Mutating a minibinder against a META domain protein

The target is a META domain-containing protein from Flammeovirgaceae, possibly one domain of it: MNFLKSASIIVPLFALLSSCKSGEKVSNNSKKMTSLKSTSWELYAFEDGKAITYPDEKKVTLVFDENGKKVSGFAGCNRFFGTAKTERETISFGPMGATKMMCAEPAMGIEDKFLSMVEQTSAFEIKGDQLLLKSEEGVILTYNKGE

The starting design is a 68-residue minibinder: MRFYDDDFYVEFYGNRMFVYFYDEYGRIQYDFYFPVPPGLSEDEAYEDFLWVRRNRHEFRDRLREIYQ

Computed backbone of the complex, before any changes:
């Protein structure tokens, strides 16, 4: 599947359909779970839950703007930018643009995996000071709150 | 594979779509990439090019923030 075709921000229709399935009245939950606005996150682990060892302590970051619709940060080697769309517990990211620097491993491998896992994200949960990004398979990215 | 606009061009290579924005003098102002699957057809790549064209002003703004 073409990443940019599936990430054509033009068709967020499936995210909308998933939100109407439950029919639940969870006004309290929706307000609590929409706190991504103006937040900063540092990537702690991929799906295996093991702390990532970063070269030179340069952590991957994910920063949401004041409206929670624009994201940016450091992907391990390059800076990146993109968009996010959230609705209740769902989130989807648009394609991520990145600068063209080349770095040694493991930074490039970390960056490649991070950008790939962001694309696969369909849901989120904020659990204390952690952000969990999830695919249909479960948690794929675990972040700690950044400064 | 390359596609050209008055304001930018793209080049598909491996699993990346490289994007090159021109300044008003025709020089490269910003270069960056989006990840893409390898082996895109020409039609698929052209659709990705059109997507960049539709969003070029937003992408230029985002890159300006990065390179400041």
């Amino acid at each position: 599947m073409n990443f940019l075709k599936s990430a054509s921000i033009i068709v967020p229709l499936f995210a909308l359909l998933s939100s109407c399935k439950s029919g639940e009245k969870v006004s309290n939950n929706s307000k609590k779970m929409t706190s991504l606005k103006s937040t900063s996150w540092e990537l702690y682990a991929f799906e295996d839950g093991k702390a990532i060892t970063y070269p030179d302590e340069k952590k991957v970051t994910l920063v949401f703007d004041e409206n929670g619709k624009k994201v940016s940060g450091f992907a391990g080697c390059n800076r990146f930018f993109g968009t996010a769309k959230t609705e209740r517990e769902t989130i989807s990211f648009g394609p991520m643009g990145a600068t063209k620097m080349m770095c040694a491993e493991p930074a490039m491998g970390i960056e490649d995996k991070f950008l790939s896992m962001v694309e696969q994200t369909s849901a989120f949960e904020i659990k204390g000071d952690q952000l969990l990004l999830k695919s249909e398979e479960g948690v794929i990215l675990t972040y700690n709150k950044g400064e | 594979m390359r596609f050209y606009d008055d304001d930018f061009y793209v080049e598909f290579y491996g699993n990346r779509m490289f994007v090159y924005f021109y300044d008003e003098y025709g020089r490269i102002q910003y270069d960056f990439y989006f990840p893409v699957p390898p082996g895109l057809s020409e039609d698929e790549a052209y659709e990705d090019f059109l997507w960049v064209r539709r969003n070029r002003h937003e992408f230029r703004d985002r890159l300006r923030e990065i390179y400041q």

The site centres on the target's P95–K100 loop and the neighbouring strand residue F81. Binder Y33 pairs backbone to backbone with target A98, and binder F34 lies against target L4, F81 and P95–G97. The binder's helix sets F59, R62, L63 and I66 around target F81, while binder R16 and D31 form salt bridges with target D112 and K100, respectively. All structures and binding effects here come from computation, not experiment.

Each mutant is built from and compared with the parent, the best design so far.

What happens with P37L in a binder loop and R62Y in the helix?

Result: Predicted binding is much weaker. Tyrosine still rests on target K70 and F81 but loses arginine's hydrogen bonds to the backbone of target V71 and G82. L37 gains a backbone hydrogen bond with target N2 and touches target L4. The lost arginine bonds may outweigh these gains, though neither mutation is tested alone.

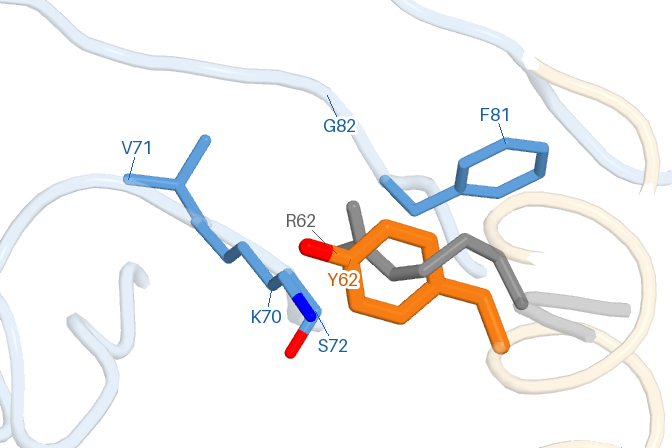
R62Y beside target K70, V71, F81 and G82, with the old side chain gray, the new one orange and target residues blue. Only one of the repeated predictions is pictured each time, with dashes for its possible hydrogen bonds; the text counts only contacts that most of the models share.

How does the binder fare with R16L in a strand and I66V in the helix?

Result: It is predicted to bind far worse. Uncharged leucine gives up the salt bridge to target D112. Valine, a carbon smaller than isoleucine, keeps target R79 but no longer reaches F81. Either loss could matter.

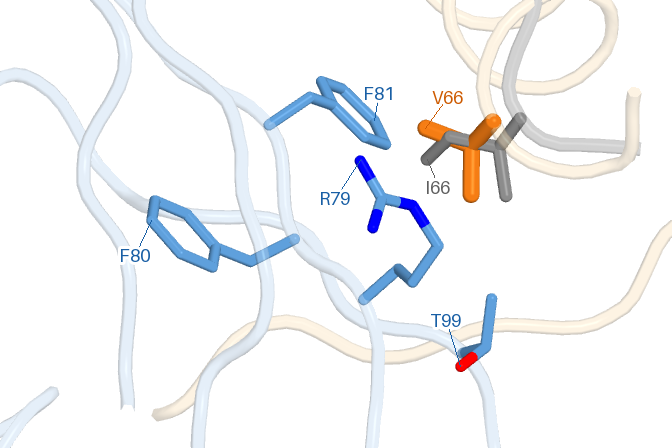
I66V near target R79, F80, F81 and T99.

What follows from F18Q in a strand with W51L and R62W in the helix?

Result: The mutant is a much poorer predicted binder. It cannot be placed reliably on the target, so its contacts are unknown. In the parent, F18 lies against target K100, W51 covers target L4 and P95, and R62 bonds to the target backbone, so several supports are probably disturbed together.

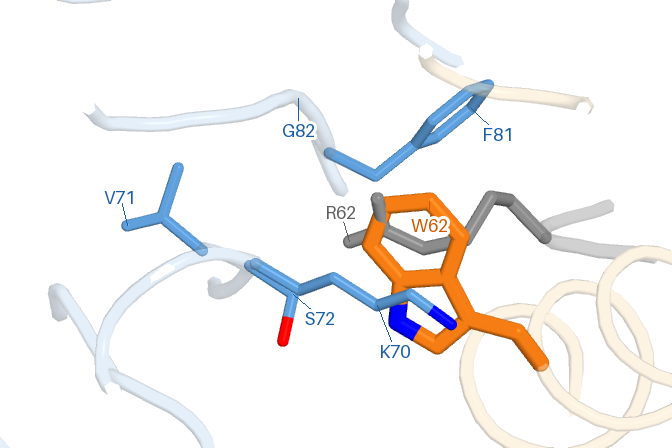
R62W with target K70, V71, F81 and G82.

Do the helix mutations E47W and E58D make a difference?

Result: Predicted binding is about the same, and the parent stays. Position 47 has no lasting contact before or after. D58 trades a glancing touch on target T83 for a salt bridge with target K70, so an added charge pair does not guarantee a gain.

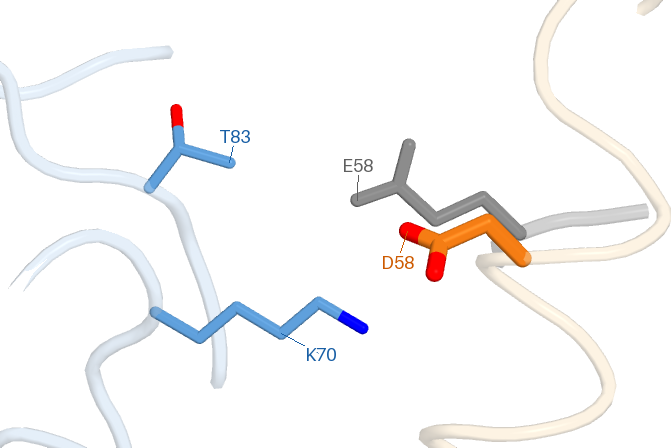
E58D with target K70 and T83.

What is the effect of combining R16H, D31S and F34I?

Result: The combination is predicted to weaken binding greatly. Histidine and serine lose the salt bridges to target D112 and K100. On the binder's pairing strand, isoleucine only grazes target M96 and G97, where the flat phenylalanine ring covered a broad patch. Binder Y33 gains contact with target L115, apparently too little to compensate.

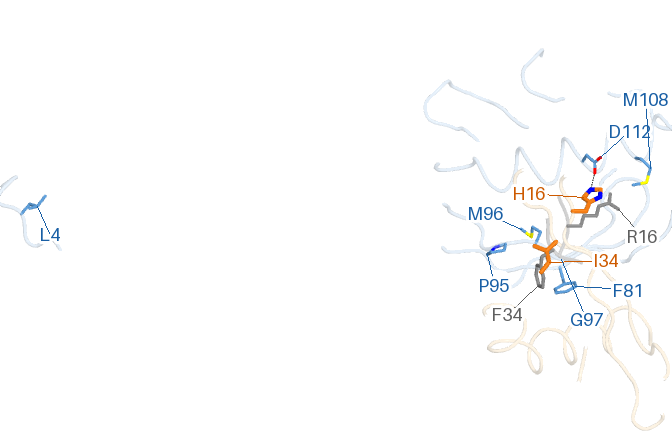
F34I and R16H with target F81, P95, M96, G97 and D112.

How do Y22L in a strand and D31P in a loop affect the design?

Result: They are predicted to strengthen binding, and both enter the parent. Position 22 makes no steady contact either way. Proline still lies against target K100 but gives up the salt bridge, which is therefore dispensable here. The contacts do not explain the gain, although proline may stiffen the loop leading into the pairing strand.

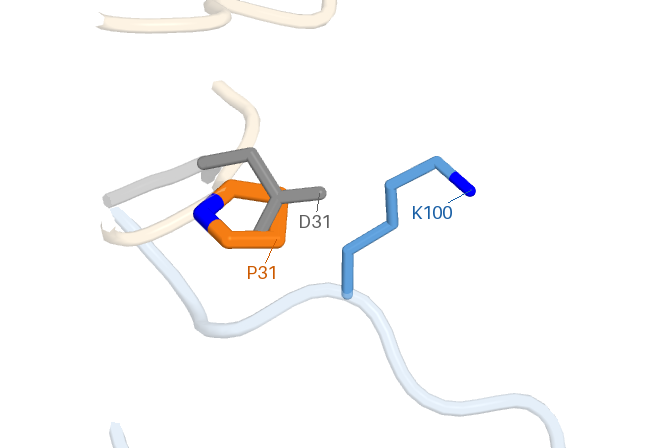
D31P beside target K100.

What do P31F, F34P and E47R do to this parent?

Result: Predicted binding is far weaker, and no reliable bound arrangement emerges. In the parent, P31 meets target K100, F34 covers target F3 and P95–G97, and E47 only brushes target N2. Proline at 34 is a plausible culprit, since it removes both the aromatic ring and a backbone NH from the pairing strand, but the other mutations may contribute.

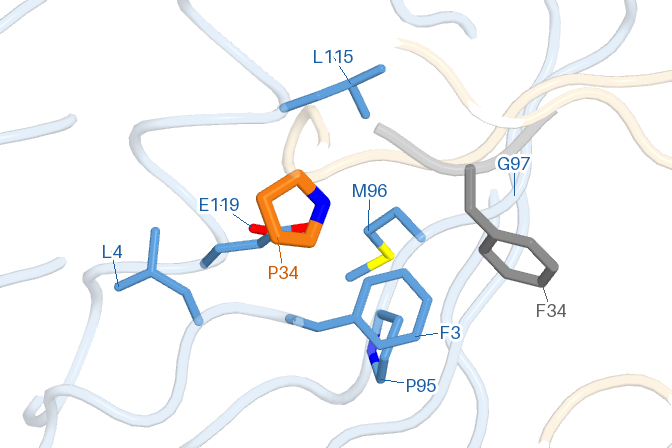
F34P laid onto the parent's pose, with target F3, P95, M96 and G97.

What if the helix takes two aromatic residues, A45Y and D48F?

Result: The mutant is predicted to bind worse. In the parent, D48 hydrogen-bonds to the backbone of target N2 and sits against N2 and F3. Phenylalanine's side chain cannot make that bond, and neither new ring finds a steady contact. Binder Y33 also loses a hydrogen bond to target E111.

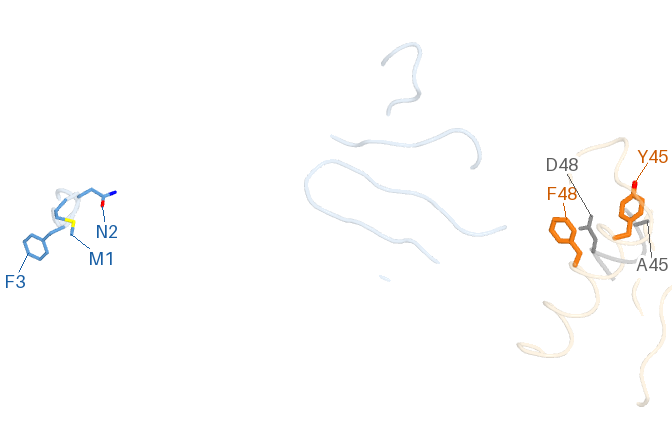
D48F and A45Y with target M1, N2 and F3.

What does P35R do by itself on the pairing strand?

Result: It is predicted to be helpful and is carried forward. Proline touched only target L115. Arginine keeps that contact, extends along the same target helix to S116 and forms a salt bridge with E119. Its length and positive charge seem well suited to a hydrophobic spot with an acid just beyond.

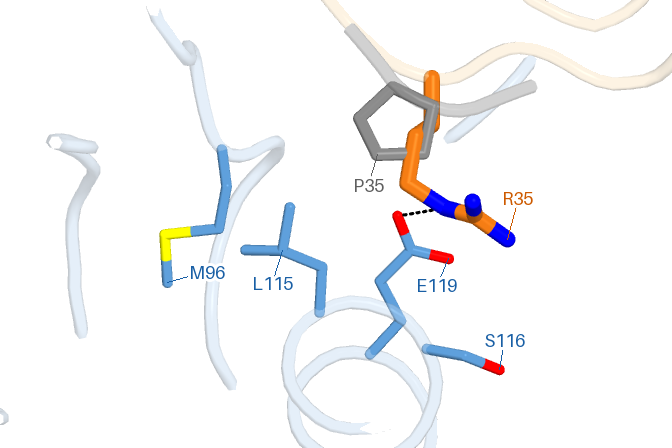
P35R with target M96, L115, S116 and E119.

Does adding a hydroxyl in the helix, through F59Y, matter?

Result: The mutation is predicted to be harmless but brings no clear gain, and it is not kept. Either ring rests on target F81. New contacts elsewhere, binder F32 with target G97 and binder R35 with target D112, make no evident difference.

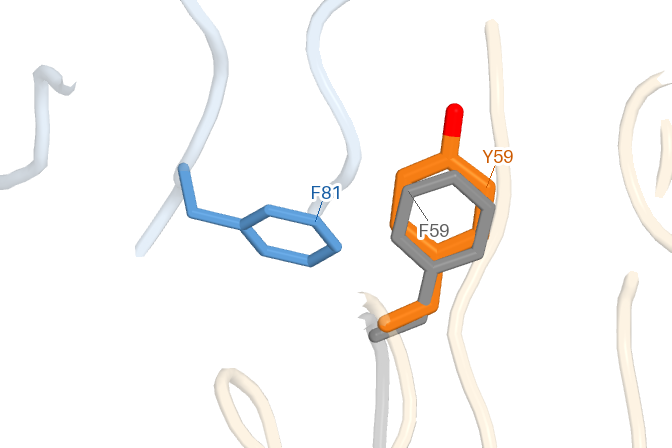
F59Y beside target F81.

How does a mutant with Y20Q, F34L and L63Y compare?

Result: It is a far poorer predicted binder. Leucine at 34 touches target F3 and G97 but loses P95 and M96, and the helix residue at 63 moves from target F81 to T99. Position 20 only skims target K100 in both designs. This fits a preference for phenylalanine at 34 without isolating it.

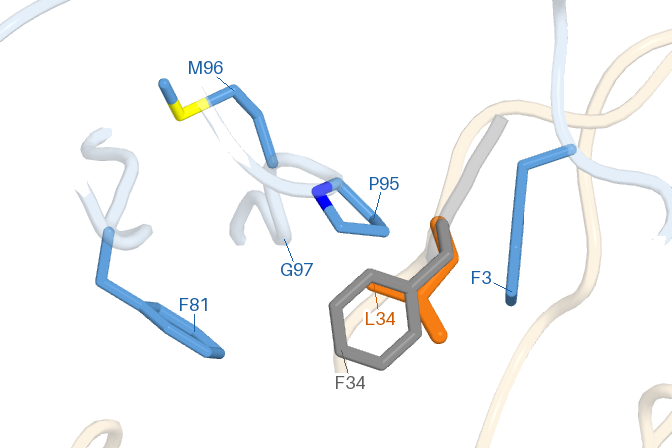
F34L with target F3, F81, P95, M96 and G97.

What comes of F32A on the pairing strand with E44K and R62L in the helix?

Result: Together they are predicted to be harmful. Alanine no longer reaches target F81, and lysine loses the hydrogen bond and packing that E44 had with target N2. Leucine keeps target F81 but cannot reproduce arginine's bonds to target V71 and G82. New hydrogen bonds from binder P31 and Y67 to target K100 apparently do not make up the loss.

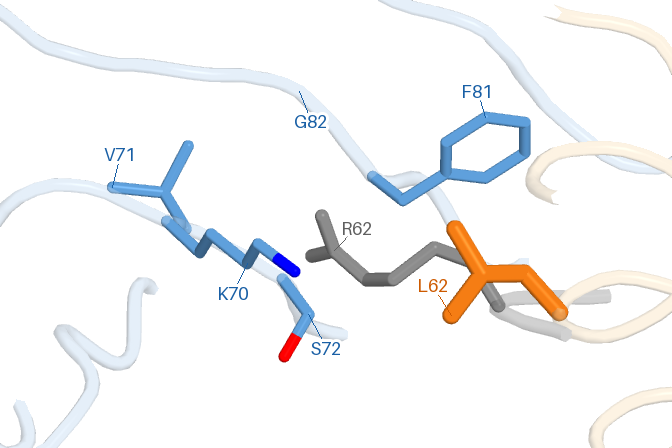
R62L with target K70, V71, F81 and G82.

What about L40K in a loop with E44L and D48E in the helix?

Result: Predicted binding is weaker. All three positions lose touch with target N2, while binder V36 and P37 leave target F3 and binder W51 leaves target M1. The hold on the target's N-terminus seems to loosen as a whole. Glutamate at 48 keeps aspartate's charge but, in this mutant, none of its contacts.

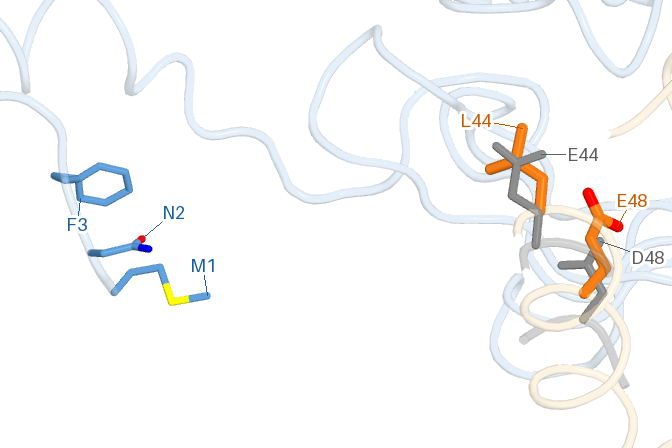
D48E and E44L with target M1, N2 and F3.

How does the design respond to F18W, F34I and R62M?

Result: It is predicted to bind much worse. Tryptophan still meets target K100, but isoleucine leaves target P95–G97 for F81, and methionine keeps target F81 without arginine's hydrogen bonds. The whole binder shifts, making individual effects hard to separate.

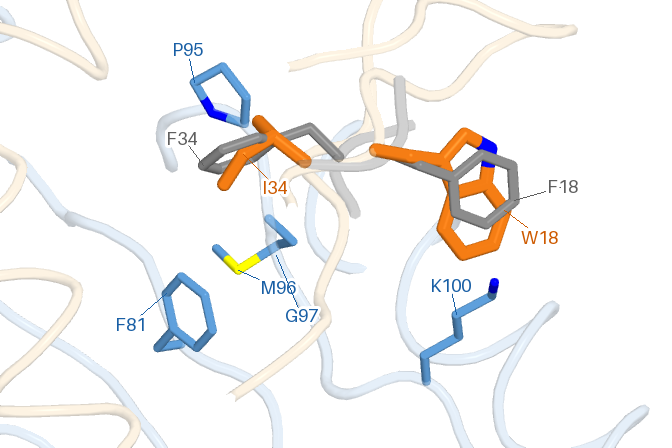
F34I and F18W with target F81, P95, M96, G97 and K100.

What does the single helix mutation A45M do?

Result: Predicted binding is essentially unchanged, so the parent stays. Neither alanine nor methionine makes a steady target contact here, which probably explains the indifference.

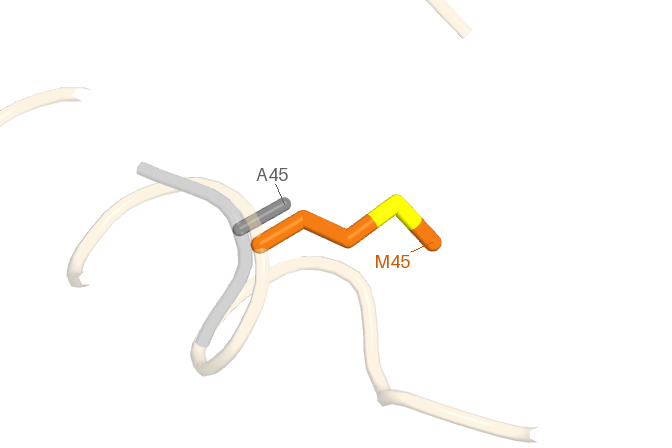
A45M, with no target residue close enough to draw.

What happens when A45M is joined by F59L and L63A in the same helix?

Result: Predicted binding is stronger, and all three are kept. Leucine maintains contact with target F81, while alanine hardly reaches it. Binder I66 gains a backbone hydrogen bond to target R79 and contact with F80, and binder F32 reaches target G97. Smaller side chains may let the helix settle closer. Since A45M alone is neutral, the gain probably involves F59L, L63A or both.

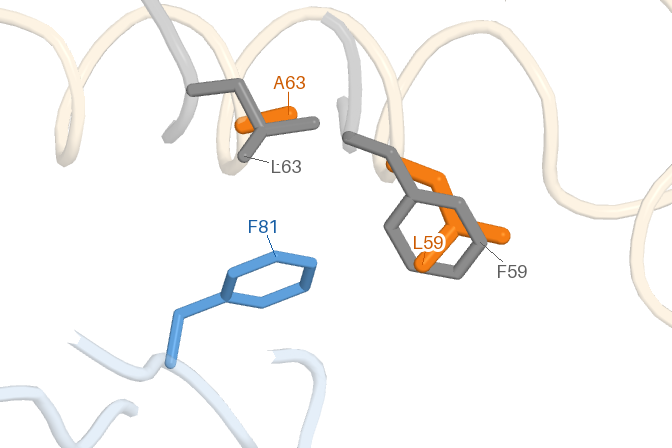
F59L and L63A beside target F81.

The best design carries Y22L, D31P, P35R, A45M, F59L and L63A. It has a confidently modelled interface and is predicted to bind far better than the start.

Its sequence is: MRFYDDDFYVEFYGNRMFVYFLDEYGRIQYPFYFRVPPGLSEDEMYEDFLWVRRNRHELRDRAREIYQ

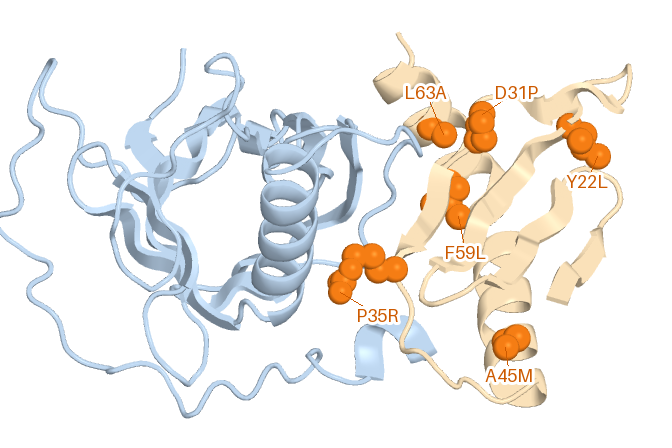
The final complex, with the target pale blue, the binder pale orange and the side chains that differ from the start as orange spheres.

Against this target, the predictions favor a binder strand that pairs with target A98 through Y33, flanked by F32 on target F81 and G97 and by F34 on target P95–G97. Arginine at 35, reaching target E119, is the only gain traced to a single mutation. Binder F18, Y20 and P31 surround target K100 without needing a salt bridge, while R16 pairs with target D112.

On the binder's helix, they favor arginine at 62 for hydrogen bonds to the target backbone, isoleucine at 66, and the smaller pair L59 and A63 near target F81. The acids E44 and D48 and the aromatic W51 hold the target's N-terminal residues.

The predictions argue against replacing F34 with an aliphatic residue or proline, replacing R62 with an aromatic or hydrophobic residue, and disturbing R16, E44 or D48. Each of these cautions rests on mutants with several changes, and those for F34 and R62 recur most often.